# Mutating a minibinder against a cyanobacterial membrane family protein

The target is a Ser-Thr-rich glycosyl-phosphatidyl-inositol-anchored membrane family protein from Cyanobacteriota, possibly just one domain of it. Its binding site spans strands and neighboring loops, mixing exposed leucines with polar and charged side chains.

Target sequence: MENDKSANLTIEALPDTQPPLVKVISPNGGEILKVGDWVTIMWKSLDNVEIVEHRVRISRQGQNGTFAPIVKGLDGDDMSYDWQVTGPGTSKAVIQVVAFDAAGNRGFDNSDTPFIIQP

Starting minibinder, 71 residues: HLSPAERRRRKNAKSSRGFLDATLADFKKKGIKGYEKDARELYEKIDQILEGKIDLAHFWNAMKAVVEKFQ

Predicted complex (target, then binder):
């Protein structure tokens, strides 16, 4: 099993060991949202083979807080999710988008900086 | 009427362009400089995806290298 990119080998298909790339587009920091608003969470993702699922999570305690699920089971081709903002309010909200490939590798990205959810 | 292979190439190019555009917008927002040659080369690779000359994995590796270079 070879994962050494410097060797530049061409061989039979191997298990995908490389996580998908993810970039959160919005909310990405500094937004002021209100509980009950409809907002579109947007991201881009790219895998070297195939993304089979996205999940969206939220921390209300900044980048190092606990991430709770917003939605699971989004399609690998989905790049957005229409979210009705839930409470409680916070000044330290961060969105995380997680992408899973067919081999079970995961990649993720967080909002660059926190945003605000007003009650 | 596009073939299945052509449809896949167009889908892969669209996904690659979307991620690249988002990455470059982020570099600009963060004040990162010096990526112009890297960006040009990645856009050229997207054209090569459309032409069937490289696959998505080849682009992905190049894209990842640029992301890591400018972390």
């Amino acid at each position: 099993m070879e994962n050494d990119k410097s060797a530049n080998l061409t061989i039979e298909a191997l298990p995908d060991t490389q996580p998908p790339l993810v970039k959160v587009i919005s909310p990405n920091g500094g937004e002021i949202l209100k509980v009950g608003d409809w907002v579109t969470i947007m991201w881009k993702s790219l895998d070297n083979v195939e993304i089979v699922e996205h999940r969206v999570r939220i921390s209300r305690q900044g980048q190092n807080g606990t991430f709770a699920p917003i939605v699971k089971g989004l399609d690998g081709d989905d790049m957005s999710y229409d979210w009705q903002v839930t409470g409680p309010g916070t000044s330290k909200a961060v969105i995380q988008v997680v992408a899973f490939d067919a081999a079970g590798n995961r990649g993720f990205d967080n909002s660059d900086t926190p945003f605000i959810i007003q009650p | 009427h596009l073939s299945p292979a052509e449809r896949r190439r167009r889908k892969n190019a669209k996904s690659s362009r979307g991620f690249l555009d988002a990455t470059l917008a982020d570099f600009k927002k963060k004040g990162i400089k010096g990526y112009e040659k890297d960006a040009r080369e990645l856009y050229e690779k997207i054209d090569q995806i459309l032409e069937g000359k490289i696959d998505l994995a080849h682009f992905w590796n190049a894209m990842k290298a640029v992301v890591e270079k400018f972390q």

The binder meets the site with helices 1 and 3. Each variant is compared with the parent sequence, the best design up to that point. All structures and binding effects here are computed and would need checking by experiment.

## Aspartate in place of Phe19

Q: What does aspartate do at this helix 1 position?

A: It brings a large predicted loss. Phe19 lies against the target's Leu21, Val22, Lys23, Lys44, Ser45 and Leu46, whereas the variant cannot be placed reliably. A small, charged group probably makes a poor cover for those leucines.

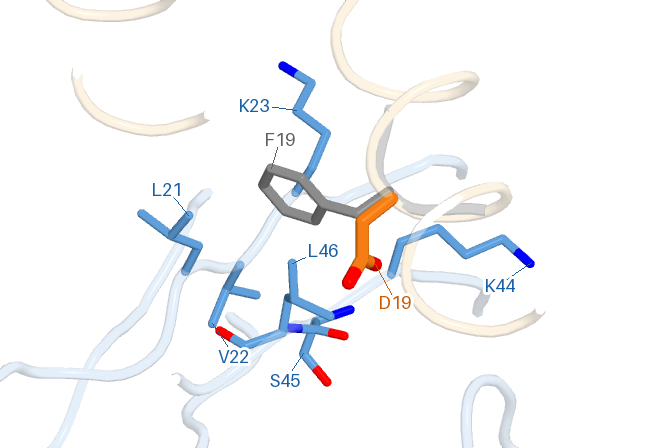
Aspartate in place of Phe19, overlaid on the parent's pose near target Leu21 and Leu46, with the old side chain gray, the new one orange and target residues blue. In every panel, a dashed line is a polar contact in that particular model; only those that persist from model to model count as bonds in the text.

## Leucine in place of Ser16

Q: How does leucine fare here on helix 1?

A: Predicted affinity is far lower. Ser16 only grazes the target's Leu46, and with leucine no dependable binding arrangement emerges. There may be too little room for a larger side chain.

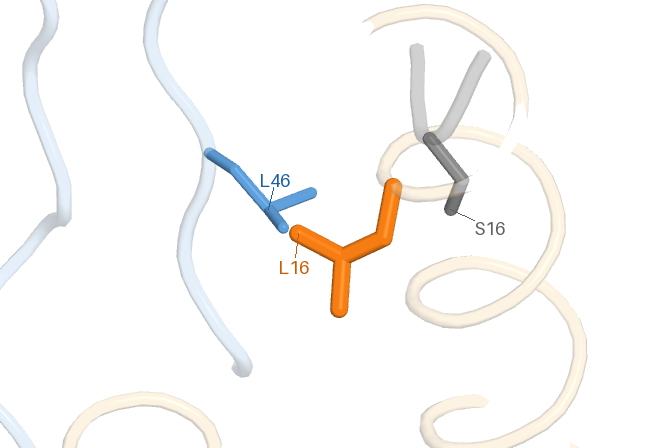
Leucine in place of Ser16, beside target Leu46.

## Tyrosine in place of Gly18

Q: What follows from adding a ring to helix 1?

A: The variant underperforms in silico. Gly18 hardly reaches the target's Lys44, while tyrosine rests against both Lys44 and Met79. The binder's Phe19 loses touch with target Lys23, but the contacts alone do not explain the loss.

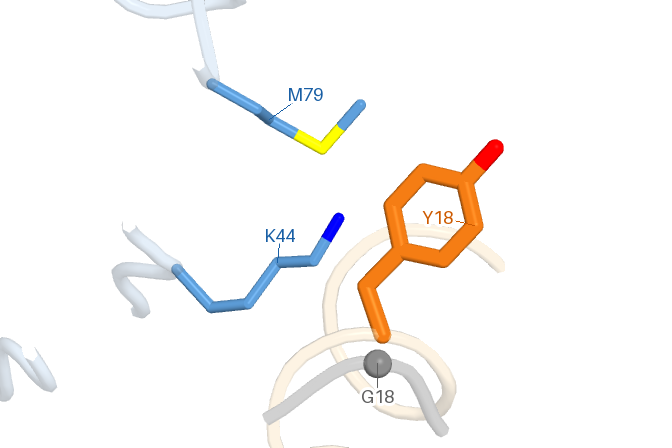
Tyrosine in place of Gly18, with target Lys44 and Met79.

## Isoleucine in place of Lys11

Q: What if this helix 1 residue becomes hydrophobic?

A: The mutation is predicted to be harmful. Lys11 forms a salt bridge with the target's Asp77, and isoleucine makes no lasting contact. This acidic loop appears to favor a positive partner.

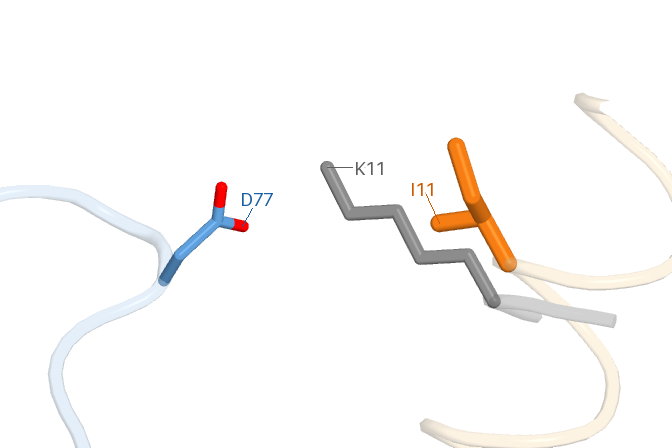
Isoleucine in place of Lys11, near target Asp77.

## Glutamate in place of Phe19

Q: How does a longer acid compare with the ring?

A: It is predicted to bind far more weakly. Phenylalanine's packing across the target's strands gives way to an uncertain pose. Even with target lysines nearby, a carboxylate seems unsuited to this patch.

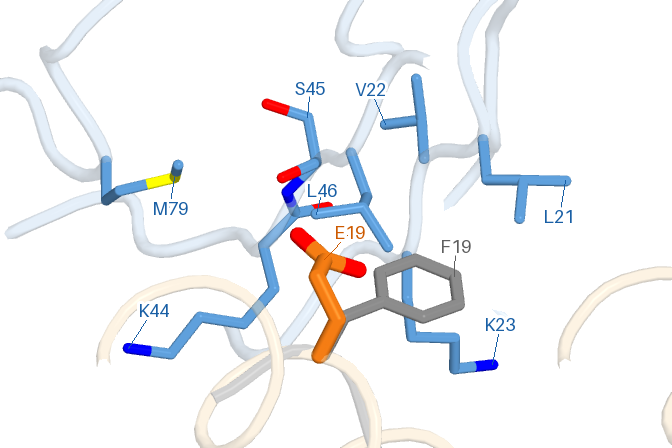
Glutamate in place of Phe19, overlaid on the parent's pose near target Leu21, Lys44 and Leu46.

## Methionine in place of Phe59

Q: What does a flexible hydrophobic residue do on helix 3?

A: Predicted affinity is lower. Phe59 leans on the target's Leu46, but methionine holds no consistent contact. The binder also loses Trp60's hydrogen bond to target Leu46, Lys30's salt bridge to target Asp112 and Phe19's contact with target Lys23. The rigid ring may brace the wider interface.

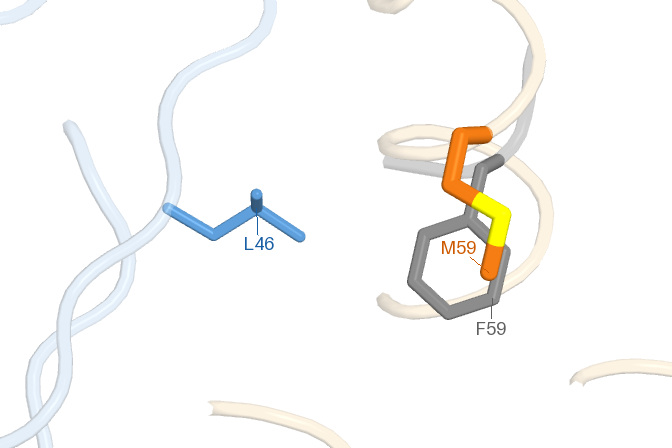
Methionine in place of Phe59, beside target Leu46.

## Methionine in place of Lys29

Q: What happens when this helix 1 charge is removed?

A: The mutation is predicted to be harmless, with no clear gain. Lys29 skims the target's Asn28, and methionine skims Asn28 and Asp112, suggesting a peripheral position. The binder's Phe19 loses its contact with target Lys23 at no evident cost.

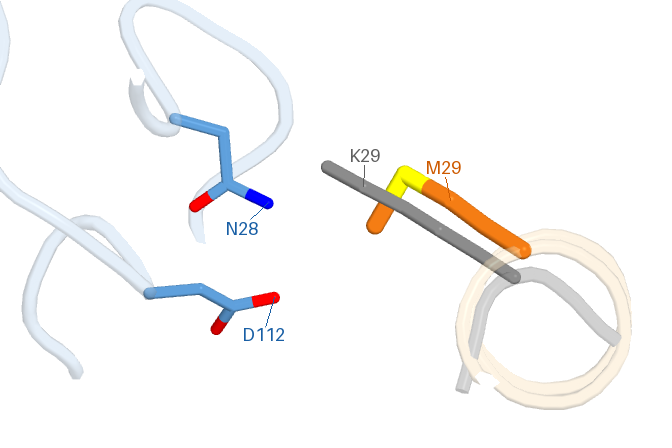
Methionine in place of Lys29, with target Asn28 and Asp112.

## Tyrosine in place of Leu56

Q: How does tyrosine do at this helix 3 position?

A: It underperforms badly in silico. Leu56 lightly brushes the target's Leu46, Asp47, Asn48 and Val49. Tyrosine presses on Leu46, but the binder's Phe19 and Lys64 lose target Lys23 and Leu21, respectively. The ring may fit this loop less well than leucine.

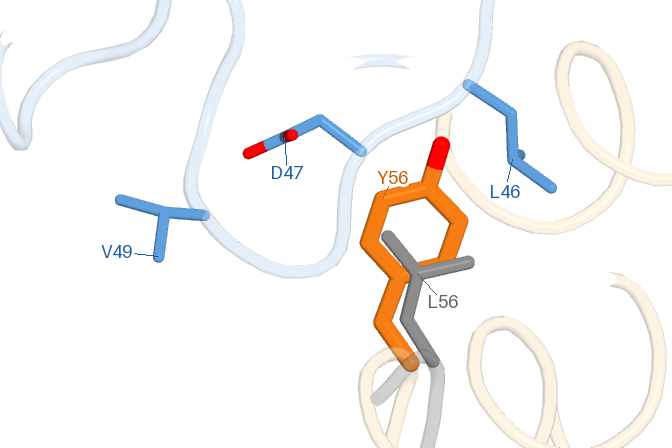
Tyrosine in place of Leu56, with target Leu46, Asp47 and Val49.

## Histidine in place of Lys29

Q: And what about histidine at position 29?

A: Predicted affinity is essentially unchanged. The faint contact with target Asn28 disappears, as does the packing of the binder's Phe19 on target Lys23 and Lys64 on target Leu21. These contacts seem to contribute little.

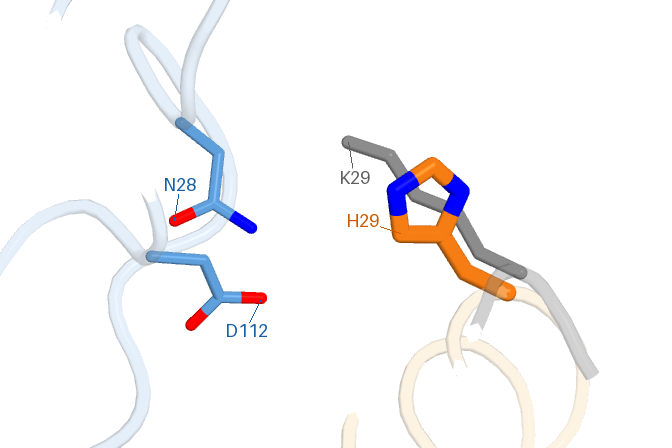
Histidine in place of Lys29, near target Asn28 and Asp112.

## Histidine in place of Phe19

Q: What does a different ring do at position 19?

A: The predicted loss is large. Phenylalanine covers the target's Leu21 and Leu46, but histidine yields no trustworthy pose. Its ring is probably too small or too polar.

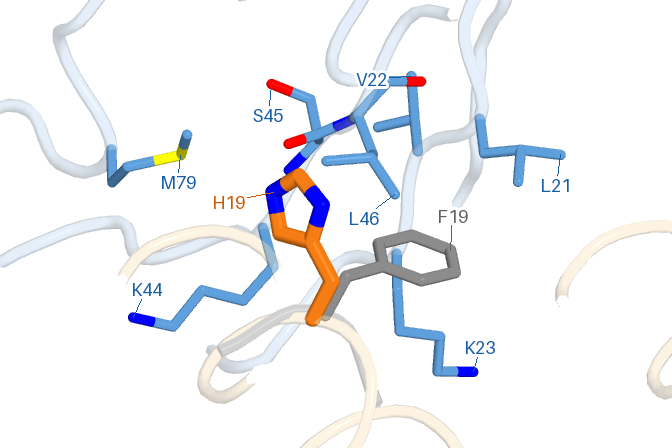
Histidine in place of Phe19, overlaid on the parent's pose near target Leu21 and Leu46.

## Serine in place of Phe19

Q: How does a small, neutral side chain fare?

A: It is predicted to be very harmful. Phenylalanine's broad contact again gives way to an unresolved pose. Since neutral and acidic replacements both suffer, the likely common cause is lost hydrophobic surface.

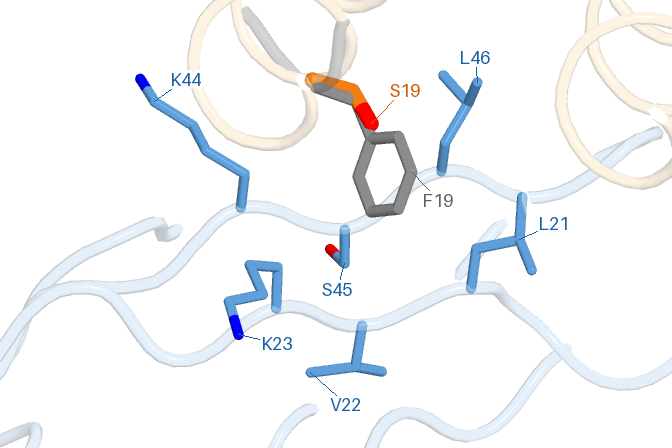
Serine in place of Phe19, overlaid on the parent's pose near target Leu21, Val22 and Leu46.

## Leucine in place of Ala57

Q: What does extra bulk do here on helix 3?

A: The variant is predicted to bind much more weakly. Ala57 scarcely meets the target's Asn48. Leucine settles against it, while the binder's Trp60 loses both Asn48 and its hydrogen bond to target Leu46. Leucine may be crowding out its neighbor.

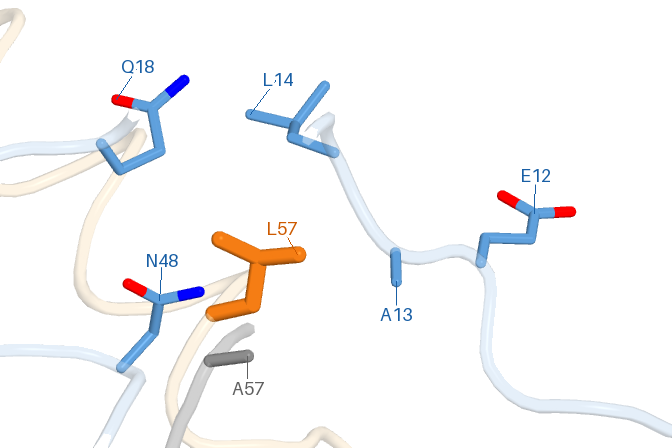
Leucine in place of Ala57, with target Gln18 and Asn48.

## Proline in place of Leu56

Q: What is the effect of proline at position 56?

A: There is a predicted loss. Leucine's light contacts with target Leu46 through Val49 vanish, and proline makes no stable ones. Together with the tyrosine variant, this suggests that leucine's shape matters here.

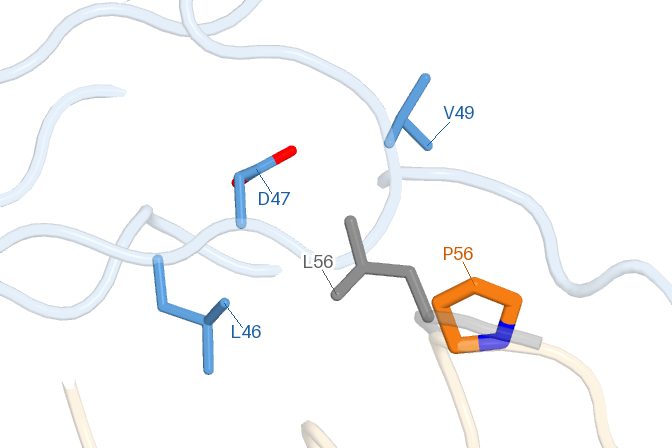
Proline in place of Leu56, near target Leu46, Asp47 and Val49.

## Isoleucine in place of Trp60

Q: How does isoleucine compare at this helix 3 position?

A: Predicted affinity is lower. Trp60 contacts the target's Gln18, Leu21, Leu46, Asp47 and Asn48, and hydrogen-bonds to Leu46's backbone. Isoleucine keeps only the packing on Leu46, Asp47 and Asn48, and the binder's Ala22 loses target Lys44. Shorter reach and the missing hydrogen bond are plausible causes.

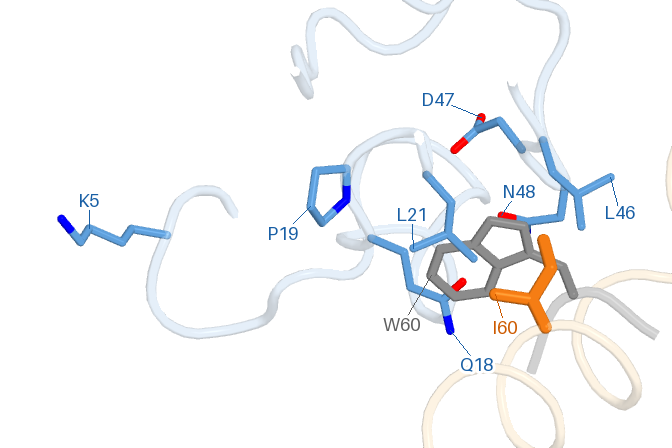
Isoleucine in place of Trp60, with target Gln18, Leu21, Leu46, Asp47 and Asn48.

## Tyrosine in place of Trp60

Q: And how does tyrosine compare?

A: It outperforms the parent in silico. Tyrosine packs against the same target residues as tryptophan, but hydrogen-bonds to the backbone of Pro19 instead of Leu46. Its hydroxyl may offer better bonding geometry. The binder's Phe19 loses target Lys23, so that contact again looks dispensable. Tyr60 joins the parent sequence.

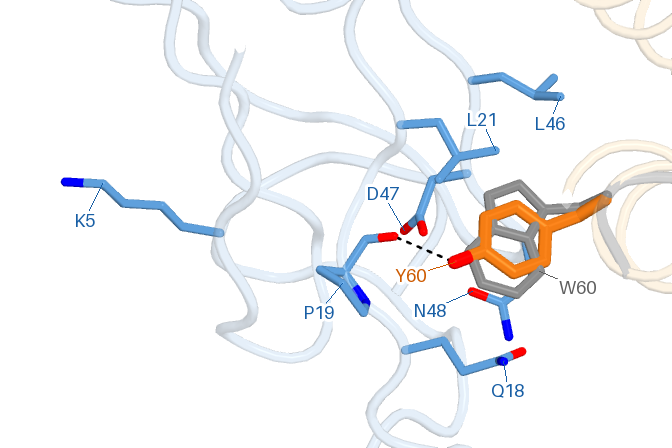
Tyrosine in place of Trp60, with target Gln18, Pro19, Leu21, Leu46 and Asn48.

## Aspartate in place of Val67

Q: What does an acid do farther along helix 3?

A: It causes a large predicted loss. Neither side chain holds onto the target, yet the binder shifts. Its Leu56 gains contact with target Leu46 while its Met63 loses it, and its Lys30 leaves target Lys23 and the salt bridge with Asp112. Aspartate may disturb the helix or the binder's own packing.

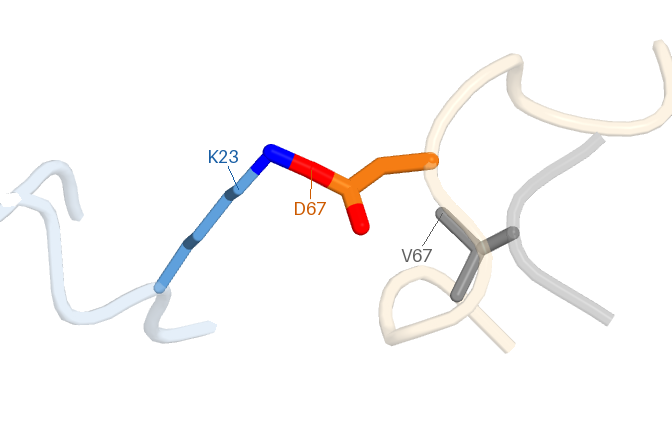
Aspartate in place of Val67, near target Lys23.

## Arginine in place of Ser15

Q: What does a long, basic residue do here on helix 1?

A: The variant is predicted to bind more tightly. Ser15 makes only glancing contact with the target's Ser45 and Leu46. Arginine hydrogen-bonds to Ser45's side chain and the backbones of Ser45 and Gly76, forms a salt bridge with Asp77 and lies against Met79. Its length and multiple hydrogen-bond donors seem well matched to this acidic loop. Arg15 is carried forward.

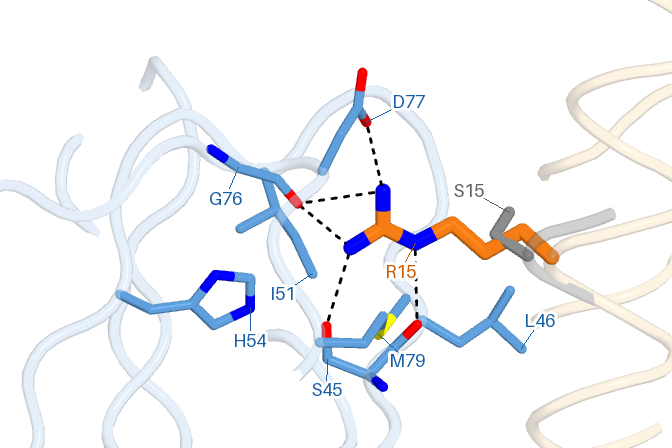
Arginine in place of Ser15, with target Ser45, Gly76, Asp77 and Met79.

## The resulting design

The best design carries tyrosine in place of Trp60 and arginine in place of Ser15. Its interface is confidently modelled, and it shows a large predicted gain over the start.

Final sequence: HLSPAERRRRKNAKRSRGFLDATLADFKKKGIKGYEKDARELYEKIDQILEGKIDLAHFYNAMKAVVEKFQ

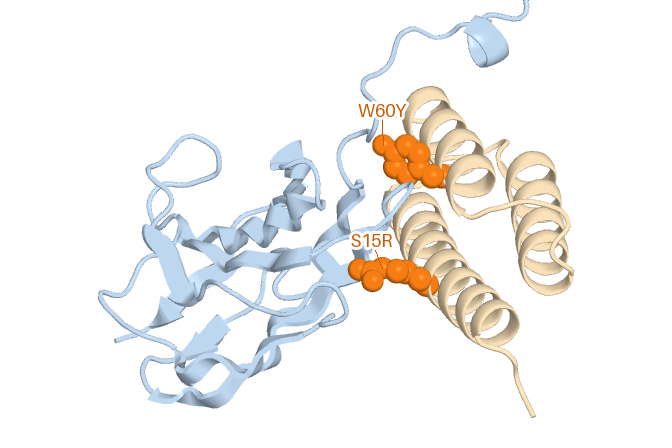
The final complex, with the target pale blue, the binder pale orange and the mutated side chains as orange spheres.

## What this target wants from a binder

The predictions favor a hydrophobic center over the target's Leu21 and Leu46, with the binder's Phe19 covering both and Phe59 supporting it at Leu46. At binder position 60 they favor a ring that also hydrogen-bonds to the target backbone, with tyrosine ahead of tryptophan. Beside the target's Asp77, they favor the positive charges of Lys11 and Arg15.

Binder position 29 tolerates both replacements tried. The predictions argue against smaller polar or acidic residues at 19, added bulk at 16, 18 and 57, tyrosine or proline at 56, and aspartate at 67. A new contact alone is no guarantee of a predicted gain, since several bulkier side chains touch more of the target while contacts elsewhere slip away.